Nanobody variants against a YdhG-like protein

The target is a YdhG-like domain-containing protein from Gammaproteobacteria.

Target sequence: MKTEIYDKLDTYPLTAAQHFRTIRNLIFAVAKENALGEVEESLKWNEPSYRTKGGSTVRIDWKNKEPEHIKVYFHCQSVLVETFREIYPDEFIYEGKRAIVIALTGNMNTAALAHCLTLALKYHSIKTLPLLGA

Starting nanobody, numbered sequentially rather than by an antibody scheme: QLQLVESGGGLVQAGGSLRLSCTASGRTYEMGWFRQGPGKEREFVALITGNGGSTYYADSVKGRFTISRDNAKNTLYLQMNSLKSEDTAVYYCAADVYDSSTGLYKTYWGKGTRVTVSS

The predicted pose of the binder on its target:
Amino acid sequence: MKTEIYDKLDTYPLTAAQHFRTIRNLIFAVAKENALGEVEESLKWNEPSYRTKGGSTVRIDWKNKEPEHIKVYFHCQSVLVETFREIYPDEFIYEGKRAIVIALTGNMNTAALAHCLTLALKYHSIKTLPLLGA
Amino acid sequence: QLQLVESGGGLVQAGGSLRLSCTASGRTYEMGWFRQGPGKEREFVALITGNGGSTYYADSVKGRFTISRDNAKNTLYLQMNSLKSEDTAVYYCAADVYDSSTGLYKTYWGKGTRVTVSS
């Protein structure tokens, strides 16, 4: 994990920072499992950002104005969030076309989230398939 | 400037137990334990909320480790039972402090206490 990501996490409450680590670990795990190559980790607009060469960028952030949630952001012009809403209508809270909203309390459905992350990281090769091939 | 001081580390035989303590020099909100084994990244072990109402554990320690806190003493504990060689690491205390001027937190880290589990 890069120093700038550690510095960002130090501004989160520990619960949010740990949810961030869980989501980040899923990103790296699905990229490895699907042979998607290097995961590019950076800060973009002060948000931790993750991208593979053939995928759409995934961002993760906790915002103090919504302190009980952490969000996973997807490109709003993609069909990702609308696809997730079709596949997993009851598993997550969604924000418009841009985010999965994850409560900091309760259990995270890591299997469903890993599937959503896989679709994002493969996006350009699957974007024309019905429901992204899901 | 918050100070965190860990204690209770040492050498213990596999299957044994240790209790770690971490004393904070002031009030904190959430507190947790992290660990770093040789050649590995620092990993999450356990976390407790400020009110003590919720605890969270890494899967590798669930059922063996118990996190608790005593807010009157500003002290965090980790009871480690059924220790395994893979639990060998430096254990770090972490705590966050809320900054009302920014609406953000600041995480403070202890220097760590070494736990060695021998077979």
């Amino acid at each position: 994990m890069k120093t700038e990501i550690y510095d960002k996490l130090d501004t989160y409450p520990l619960t949010a920072a740990q949810h961030f680590r869980t989501i980040r670990n899923l990103i790296f795990a699905v990229a490895k499992e699907n042979a998607l190559g290097e995961v590019e980790e950076s800060l973009k607009w002060n948000e931790p950002s993750y991208r593979t060469k053939g995928g759409s960028t995934v961002r993760i952030d906790w915002k103090n104005k919504e302190p009980e949630h952490i969000k996973v952001y997807f490109h709003c012009q993609s069909v990702l969030v609308e696809t997730f809403r079709e596949i997993y209508p009851d598993e997550f809270i969604y924000e418009g076309k841009r985010a999965i909203v994850i409560a900091l309390t309760g259990n995270m459905n890591t299997a469903a989230l890993a599937h959503c992350l896989t679709l994002a990281l493969k996006y350009h090769s699957i974007k024309t398939l019905p429901l992204l091939g899901a | 400037q918050l100070q965190l001081v860990e204690s209770g580390g040492g050498l213990v035989q596999a299957g044994g137990s240790l209790r770690l303590s971490c004393t904070a020099s002031g009030r904190t909100y959430e507190m947790g334990w992290f660990r770093q084994g040789p050649g590995k990244e620092r990993e999450f072990v356990a976390l407790i909320t400020g009110n003590g109402g919720s605890t969270y554990y890494a899967d590798s320690v669930k059922g063996r480790f118990t996190i608790s806190r005593d807010n009157a003493k500003n002290t965090l504990y980790l009871q480690m039972n059924s220790l395994k060689s893979e639990d060998t690491a430096v254990y770090y205390c972490a705590a966050d402090v809320y900054d009302s001027s920014t609406g953000l937190y600041k995480t403070y880290w202890g220097k760590g206490t070494r736990v060695t589990v021998s077979s």

All structures and binding outcomes here are computational predictions, and none has been measured.

1. What does the binder swap D96N do? This aspartate, near the start of CDR3, rests against target L14 and hydrogen-bonds to its backbone. Result: Computed binding goes up, and the variant becomes the reference, the best design so far and the basis for the next trial. N96 keeps those contacts and also lies against target P13, while binder L47 reaches target Q18. A neutral amide is probably easier to bury beside these nonpolar residues than a charged carboxylate.

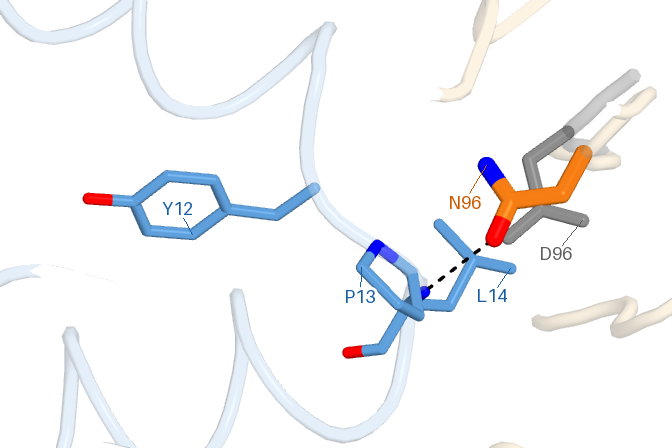
D96N beside target Y12, P13 and L14, with the old side chain gray, the new one orange and target residues blue. Throughout, dashed lines are the polar contacts of just the one model drawn; the description keeps to bonds found in a majority of the models.

2. How does the binder respond to T107I? Late in CDR3, T107 sits against target D10 and hydrogen-bonds to its backbone through both main chain and side chain. Result: The swap is predicted to be strongly deleterious, and the reference stands. No reliable pose emerges, so new contacts cannot be described. Isoleucine lacks the hydroxyl and adds bulk, and either change could upset the pairing with D10.

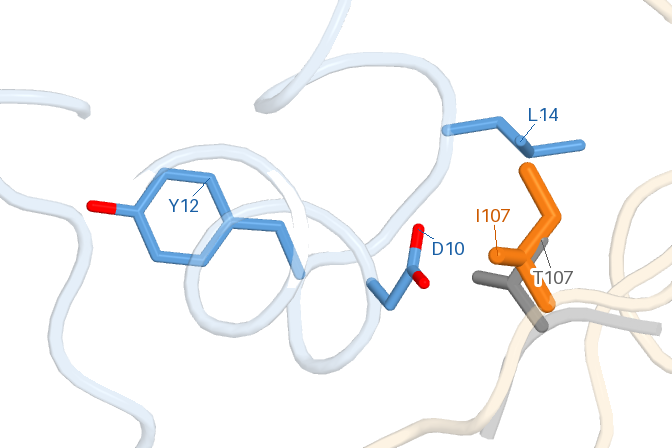
T107I with target D10, Y12 and L14.

3. What happens with binder K106R? This CDR3 lysine only grazes target D10. Result: The swap is predicted to be neutral and is not kept. Arginine makes equally little contact with D10, which suggests that the shape of this positive side chain matters little.

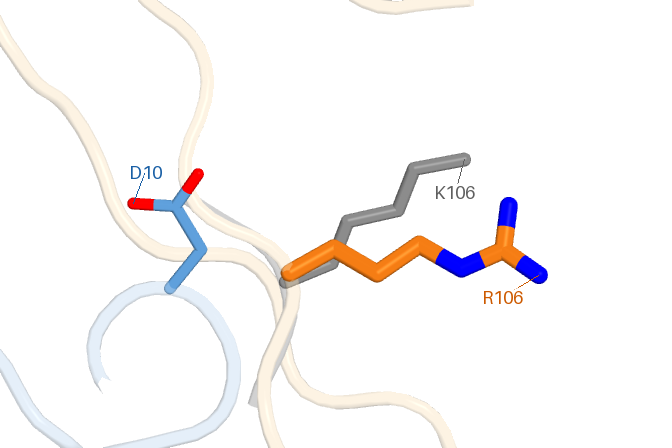
K106R near target D10.

4. What comes of L104H in the binder's CDR3? The leucine lies against target T11 and N64. Result: Computed binding goes down, so leucine stays. Histidine still meets T11 but not N64, and binder L47 loses touch with target Q18. A flat, polar ring may fill the space between T11 and N64 less well than leucine does.

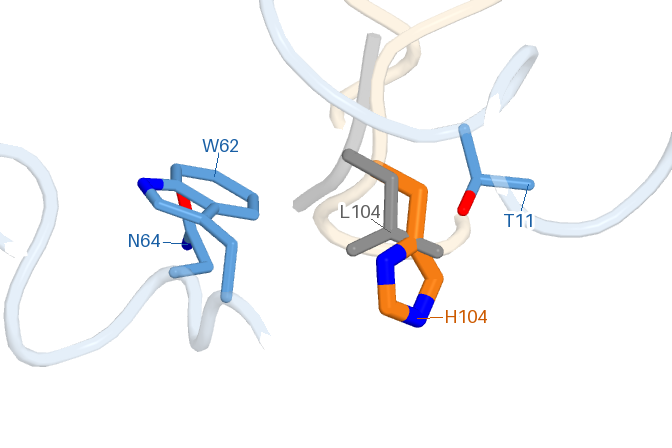
Binder L104H with target T11, W62 and N64.

5. How does Y29G in the binder's CDR1 fare? The tyrosine has no consistent contact with the target. Result: The swap is computed to be favorable and joins the reference. Glycine has no lasting contact either, but elsewhere binder E41 forms a salt bridge with target R24, and the backbone of binder R42 hydrogen-bonds to target R21. The effect seems indirect: removing the ring or loosening the loop may let the framework settle closer to the target.

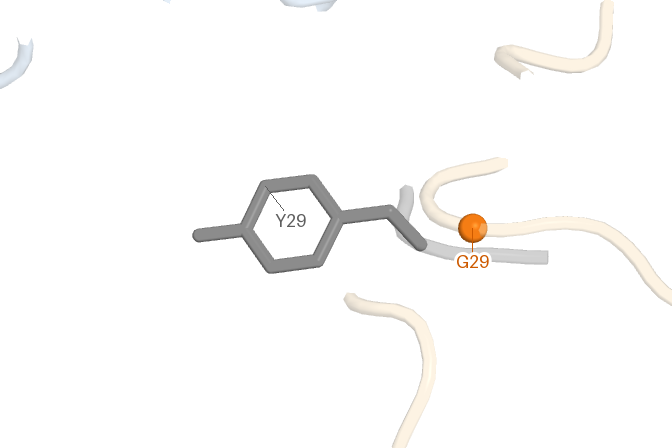
Y29G, with no target residue near enough to be drawn.

6. What is the effect of binder T107F? The threonine rests on target D10, pairs with it backbone to backbone and offers its hydroxyl to the same backbone. Result: Computed binding goes down sharply, and threonine is retained. The complex cannot be modelled with confidence. Phenylalanine, like isoleucine, is larger and has no hydroxyl, so the site probably calls for a small side chain that can hydrogen-bond.

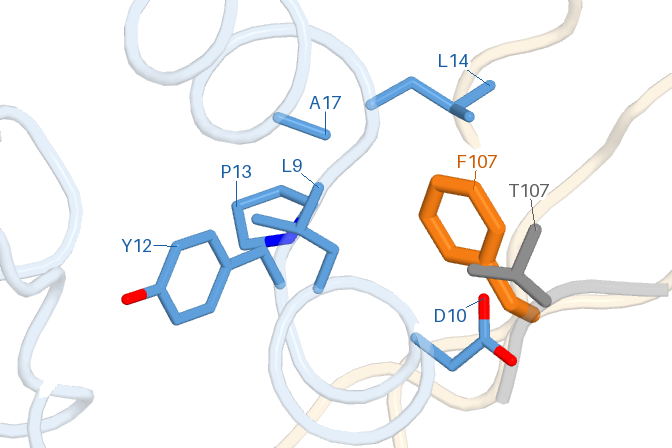
T107F with target L9, D10, Y12, P13, L14 and A17.

7. What does K106R do in a binder that now carries G29? The lysine still just brushes target D10. Result: Computed binding is essentially unchanged, and the reference keeps lysine. Arginine also stays at the fringe of D10, apparently too loosely engaged to offer an advantage.

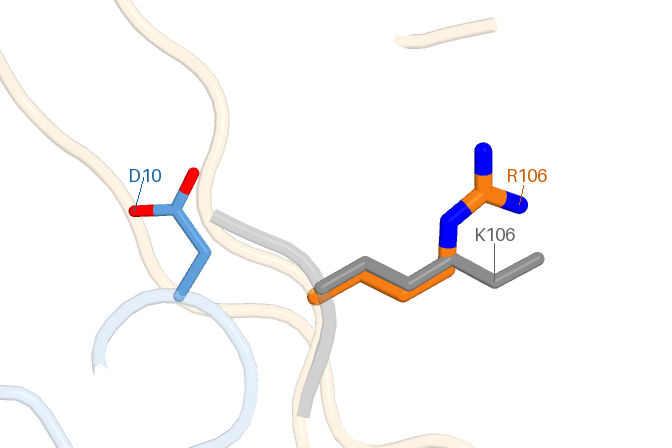
K106R alongside target D10.

8. What follows from binder E30D? This CDR1 glutamate touches target L14 and hydrogen-bonds to the backbone of target L14 and T15, as well as to the T15 side chain. Result: The swap is predicted to be beneficial and is carried forward. D30 stays against L14 without those hydrogen bonds, and binder F34 now meets L14 too. The shorter side chain may let this target leucine nestle closer to the framework, a hydrophobic gain that could outweigh the lost polar contacts.

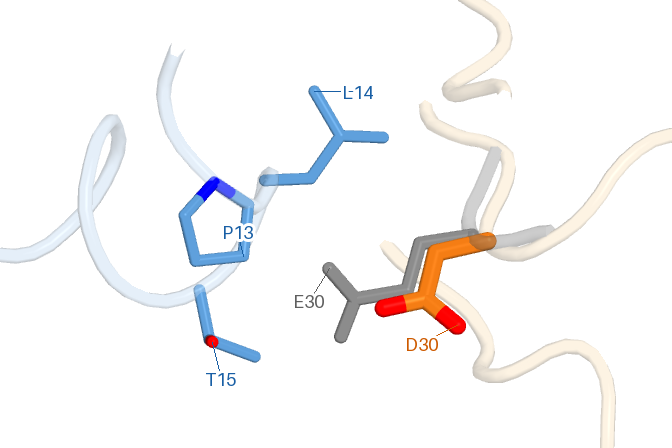
E30D beside target P13, L14 and T15.

9. How does A94S, at the base of the binder's CDR3, turn out? In the reference, the alanine makes only glancing contact with target L14. Result: This swap is computed to be unfavorable and is dropped. Serine has similarly faint contact with L14, but binder F34 no longer rests on that leucine. A hydroxyl may be a poor match for the nonpolar surroundings of L14.

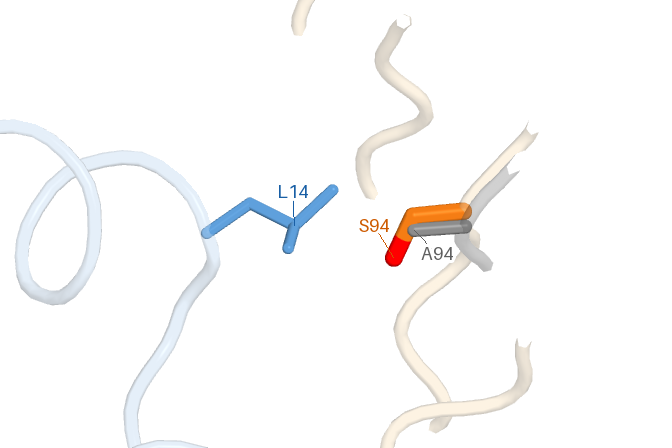
A94S near target L14.

10. What does G103P do in the middle of the binder's CDR3? The glycine skims target W62 and N64, both in a loop. Result: Computed binding goes down, leaving the reference as it is. The backbone of P103 hydrogen-bonds to N64, but binder T102 loses its own bond to N64 and binder L104 no longer lies against it. Binder F34 also parts from target L14. Proline's rigid ring probably reshapes the loop at its neighbors' expense.

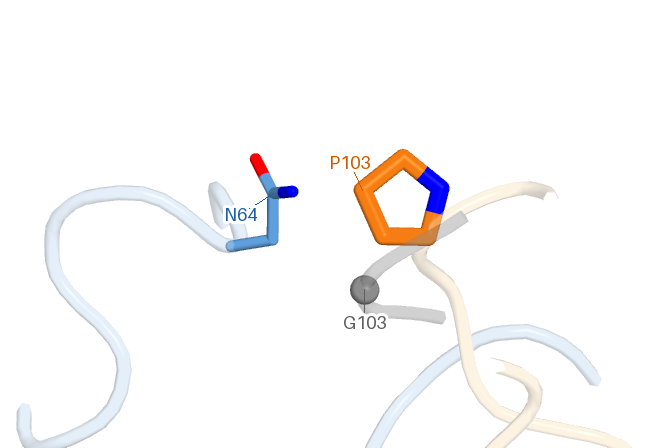
G103P with target N64.

11. What happens with binder Y105S? This CDR3 tyrosine pairs its backbone with that of target T11 and nests against target T11, Y12, P13 and W62. Result: The swap is computed to be highly unfavorable, so tyrosine remains. Serine preserves only the backbone pairing. Binder N96 also loses a hydrogen bond to the target Y12 backbone, and binder R42 moves away from the like charge of target R21. Any relief from that repulsion seems small beside the loss of a ring that links separate stretches of the target.

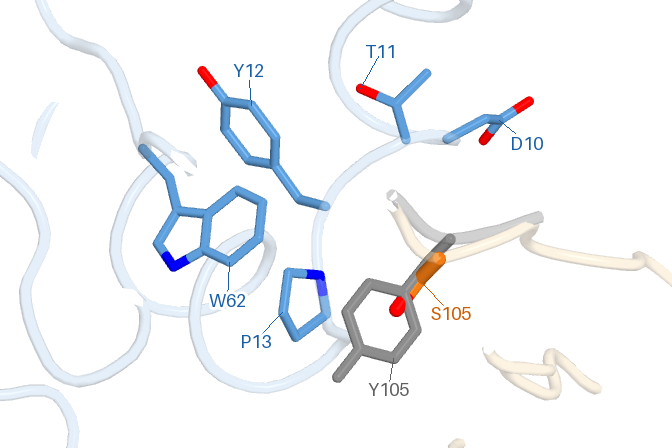
Y105S with target D10, T11, Y12, P13 and W62.

12. How does the binder take T102P? The backbone of this CDR3 threonine hydrogen-bonds to target N64. Result: Proline is predicted to be deleterious here and is not adopted. The bond to N64 survives, and the backbone of binder G103 gains one. However, binder L104 loses contact with N64 and binder F34 with target L14, while binder R42 draws away from target R21. As in trial 10, a stiffer loop may keep hydrogen bonds while fitting less closely overall.

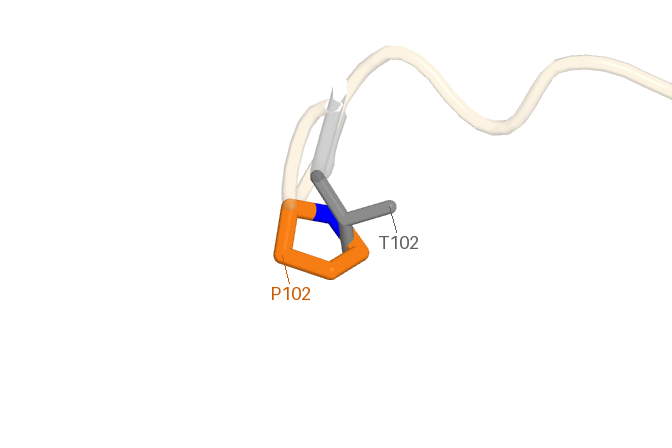
T102P, with no target residue close enough to appear.

13. What is the outcome of binder L104V? The leucine spans target T11 and N64. Result: Computed binding goes down, and the reference holds. Valine touches T11 and target W62 but not N64. The backbone hydrogen bond to N64 passes from binder T102 to G103, and binder F34 loses contact with target L14. Since valine and histidine both give up N64, leucine's length and shape seem to matter more than hydrophobicity alone.

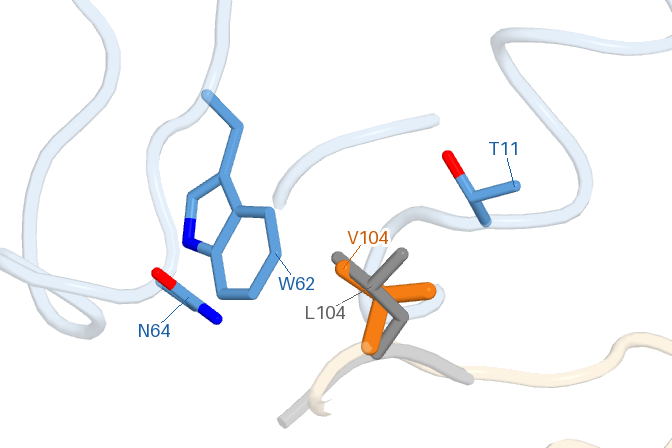
Binder L104V among target T11, W62 and N64.

14. What does K106R do with D30 also in the binder? The lysine remains at the very edge of target D10. Result: The swap is again predicted to be neutral and is left out. Arginine scarcely meets D10, and binder L104 loses its contact with target T11 at no evident cost. The side chain at position 106 appears peripheral in each of these backgrounds.

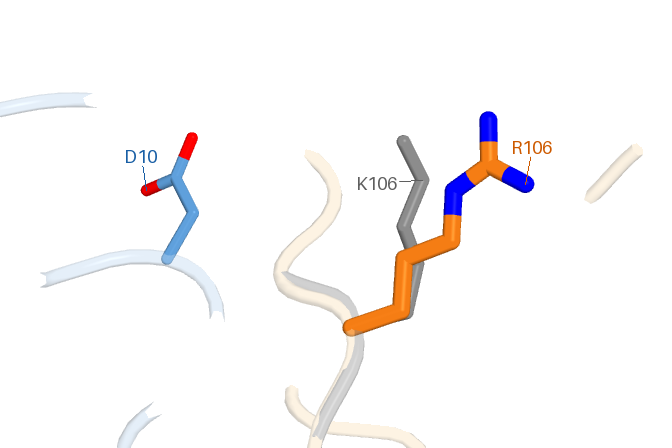
K106R next to target D10.

15. How does binder G32L fare? This glycine, on the strand after CDR1, has only marginal contact with target L14. Result: Computed binding goes down steeply, and glycine is kept. The new leucine presses against L14, but the binder shifts on the target. Binder F34 loses L14, and binder E41 loses both its salt bridge with target R24 and its hydrogen bond to the backbone of target M1. The added side chain likely takes up room that L14 needs.

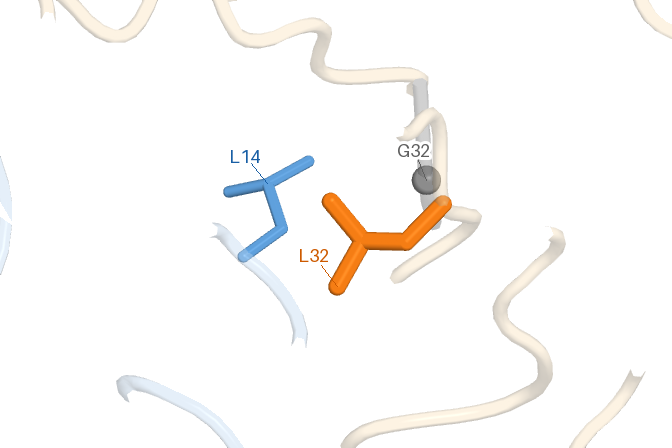
G32L beside target L14.

16. What comes of Y56L, at the end of the binder's CDR2? The tyrosine lightly brushes the target's T15, L104 and T105. Result: The swap is computed to be unfavorable, and the reference is unchanged. L56 settles against target Q18, and the backbone of binder G103 bonds to target N64. Meanwhile, binder F34 leaves target L14, and the links from binder E41 to target R24 and from the binder R42 backbone to target R21 disappear. The tyrosine's faint contacts do not explain this, though the new contact with Q18 may disturb how the framework sits.

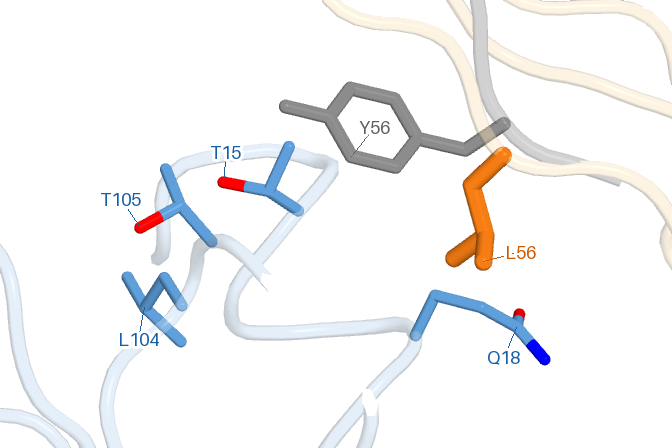
Binder Y56L with the target's T15, Q18, L104 and T105.

The best design overall is the reference set in trial 8, which carries Y29G, E30D and D96N. Its computed binding is far better than that of the starting nanobody, and its interface is predicted with confidence.

Final sequence: QLQLVESGGGLVQAGGSLRLSCTASGRTGDMGWFRQGPGKEREFVALITGNGGSTYYADSVKGRFTISRDNAKNTLYLQMNSLKSEDTAVYYCAANVYDSSTGLYKTYWGKGTRVTVSS

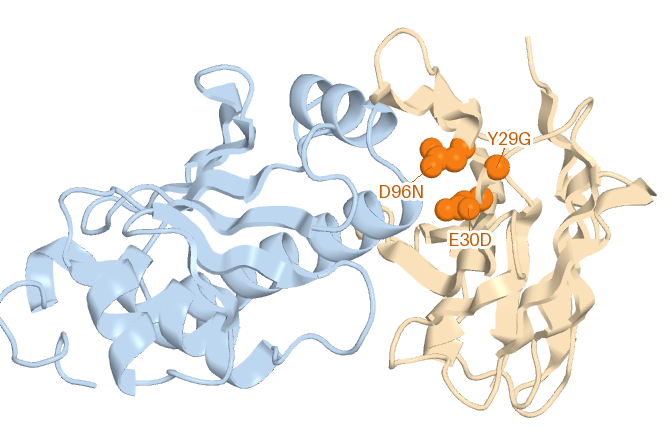
The whole final complex, with the target pale blue, the binder pale orange and the side chains that differ from the start as orange spheres.

What does this target want from a binder? The predictions favor a close fit around target L14, supplied by binder D30, F34, L47 and N96. They prefer the shorter acid at position 30 and a neutral amide over an acid at 96. Nearby, they favor leaving room with glycine at 32 and keeping a small nonpolar alanine at 94. Glycine is also preferred to tyrosine at 29, apparently for indirect reasons.

Along CDR3, the predictions favor backbone pairing with target D10 and T11, supported by suitable binder side chains: a small one with a hydroxyl at 107, an aromatic ring at 105 that reaches target Y12, P13 and W62, and leucine at 104 between target T11 and N64. Lysine and arginine do equally well at 106. The modelled interface also includes binder F44 against target Q18, binder E41 paired with target R24, the binder R42 backbone bonded to target R21 and binder W109 bonded to target D10, although no trial varies these positions.

The predictions weigh most heavily against bulky nonpolar side chains at binder positions 32 and 107 and against trading the ring at 105 for serine. They also disfavor proline at 102 or 103, histidine or valine at 104, serine at 94 and leucine at 56. Several of these swaps add a local contact while separating binder F34 from target L14, so a new contact is best judged together with its predicted effect on the rest of the interface.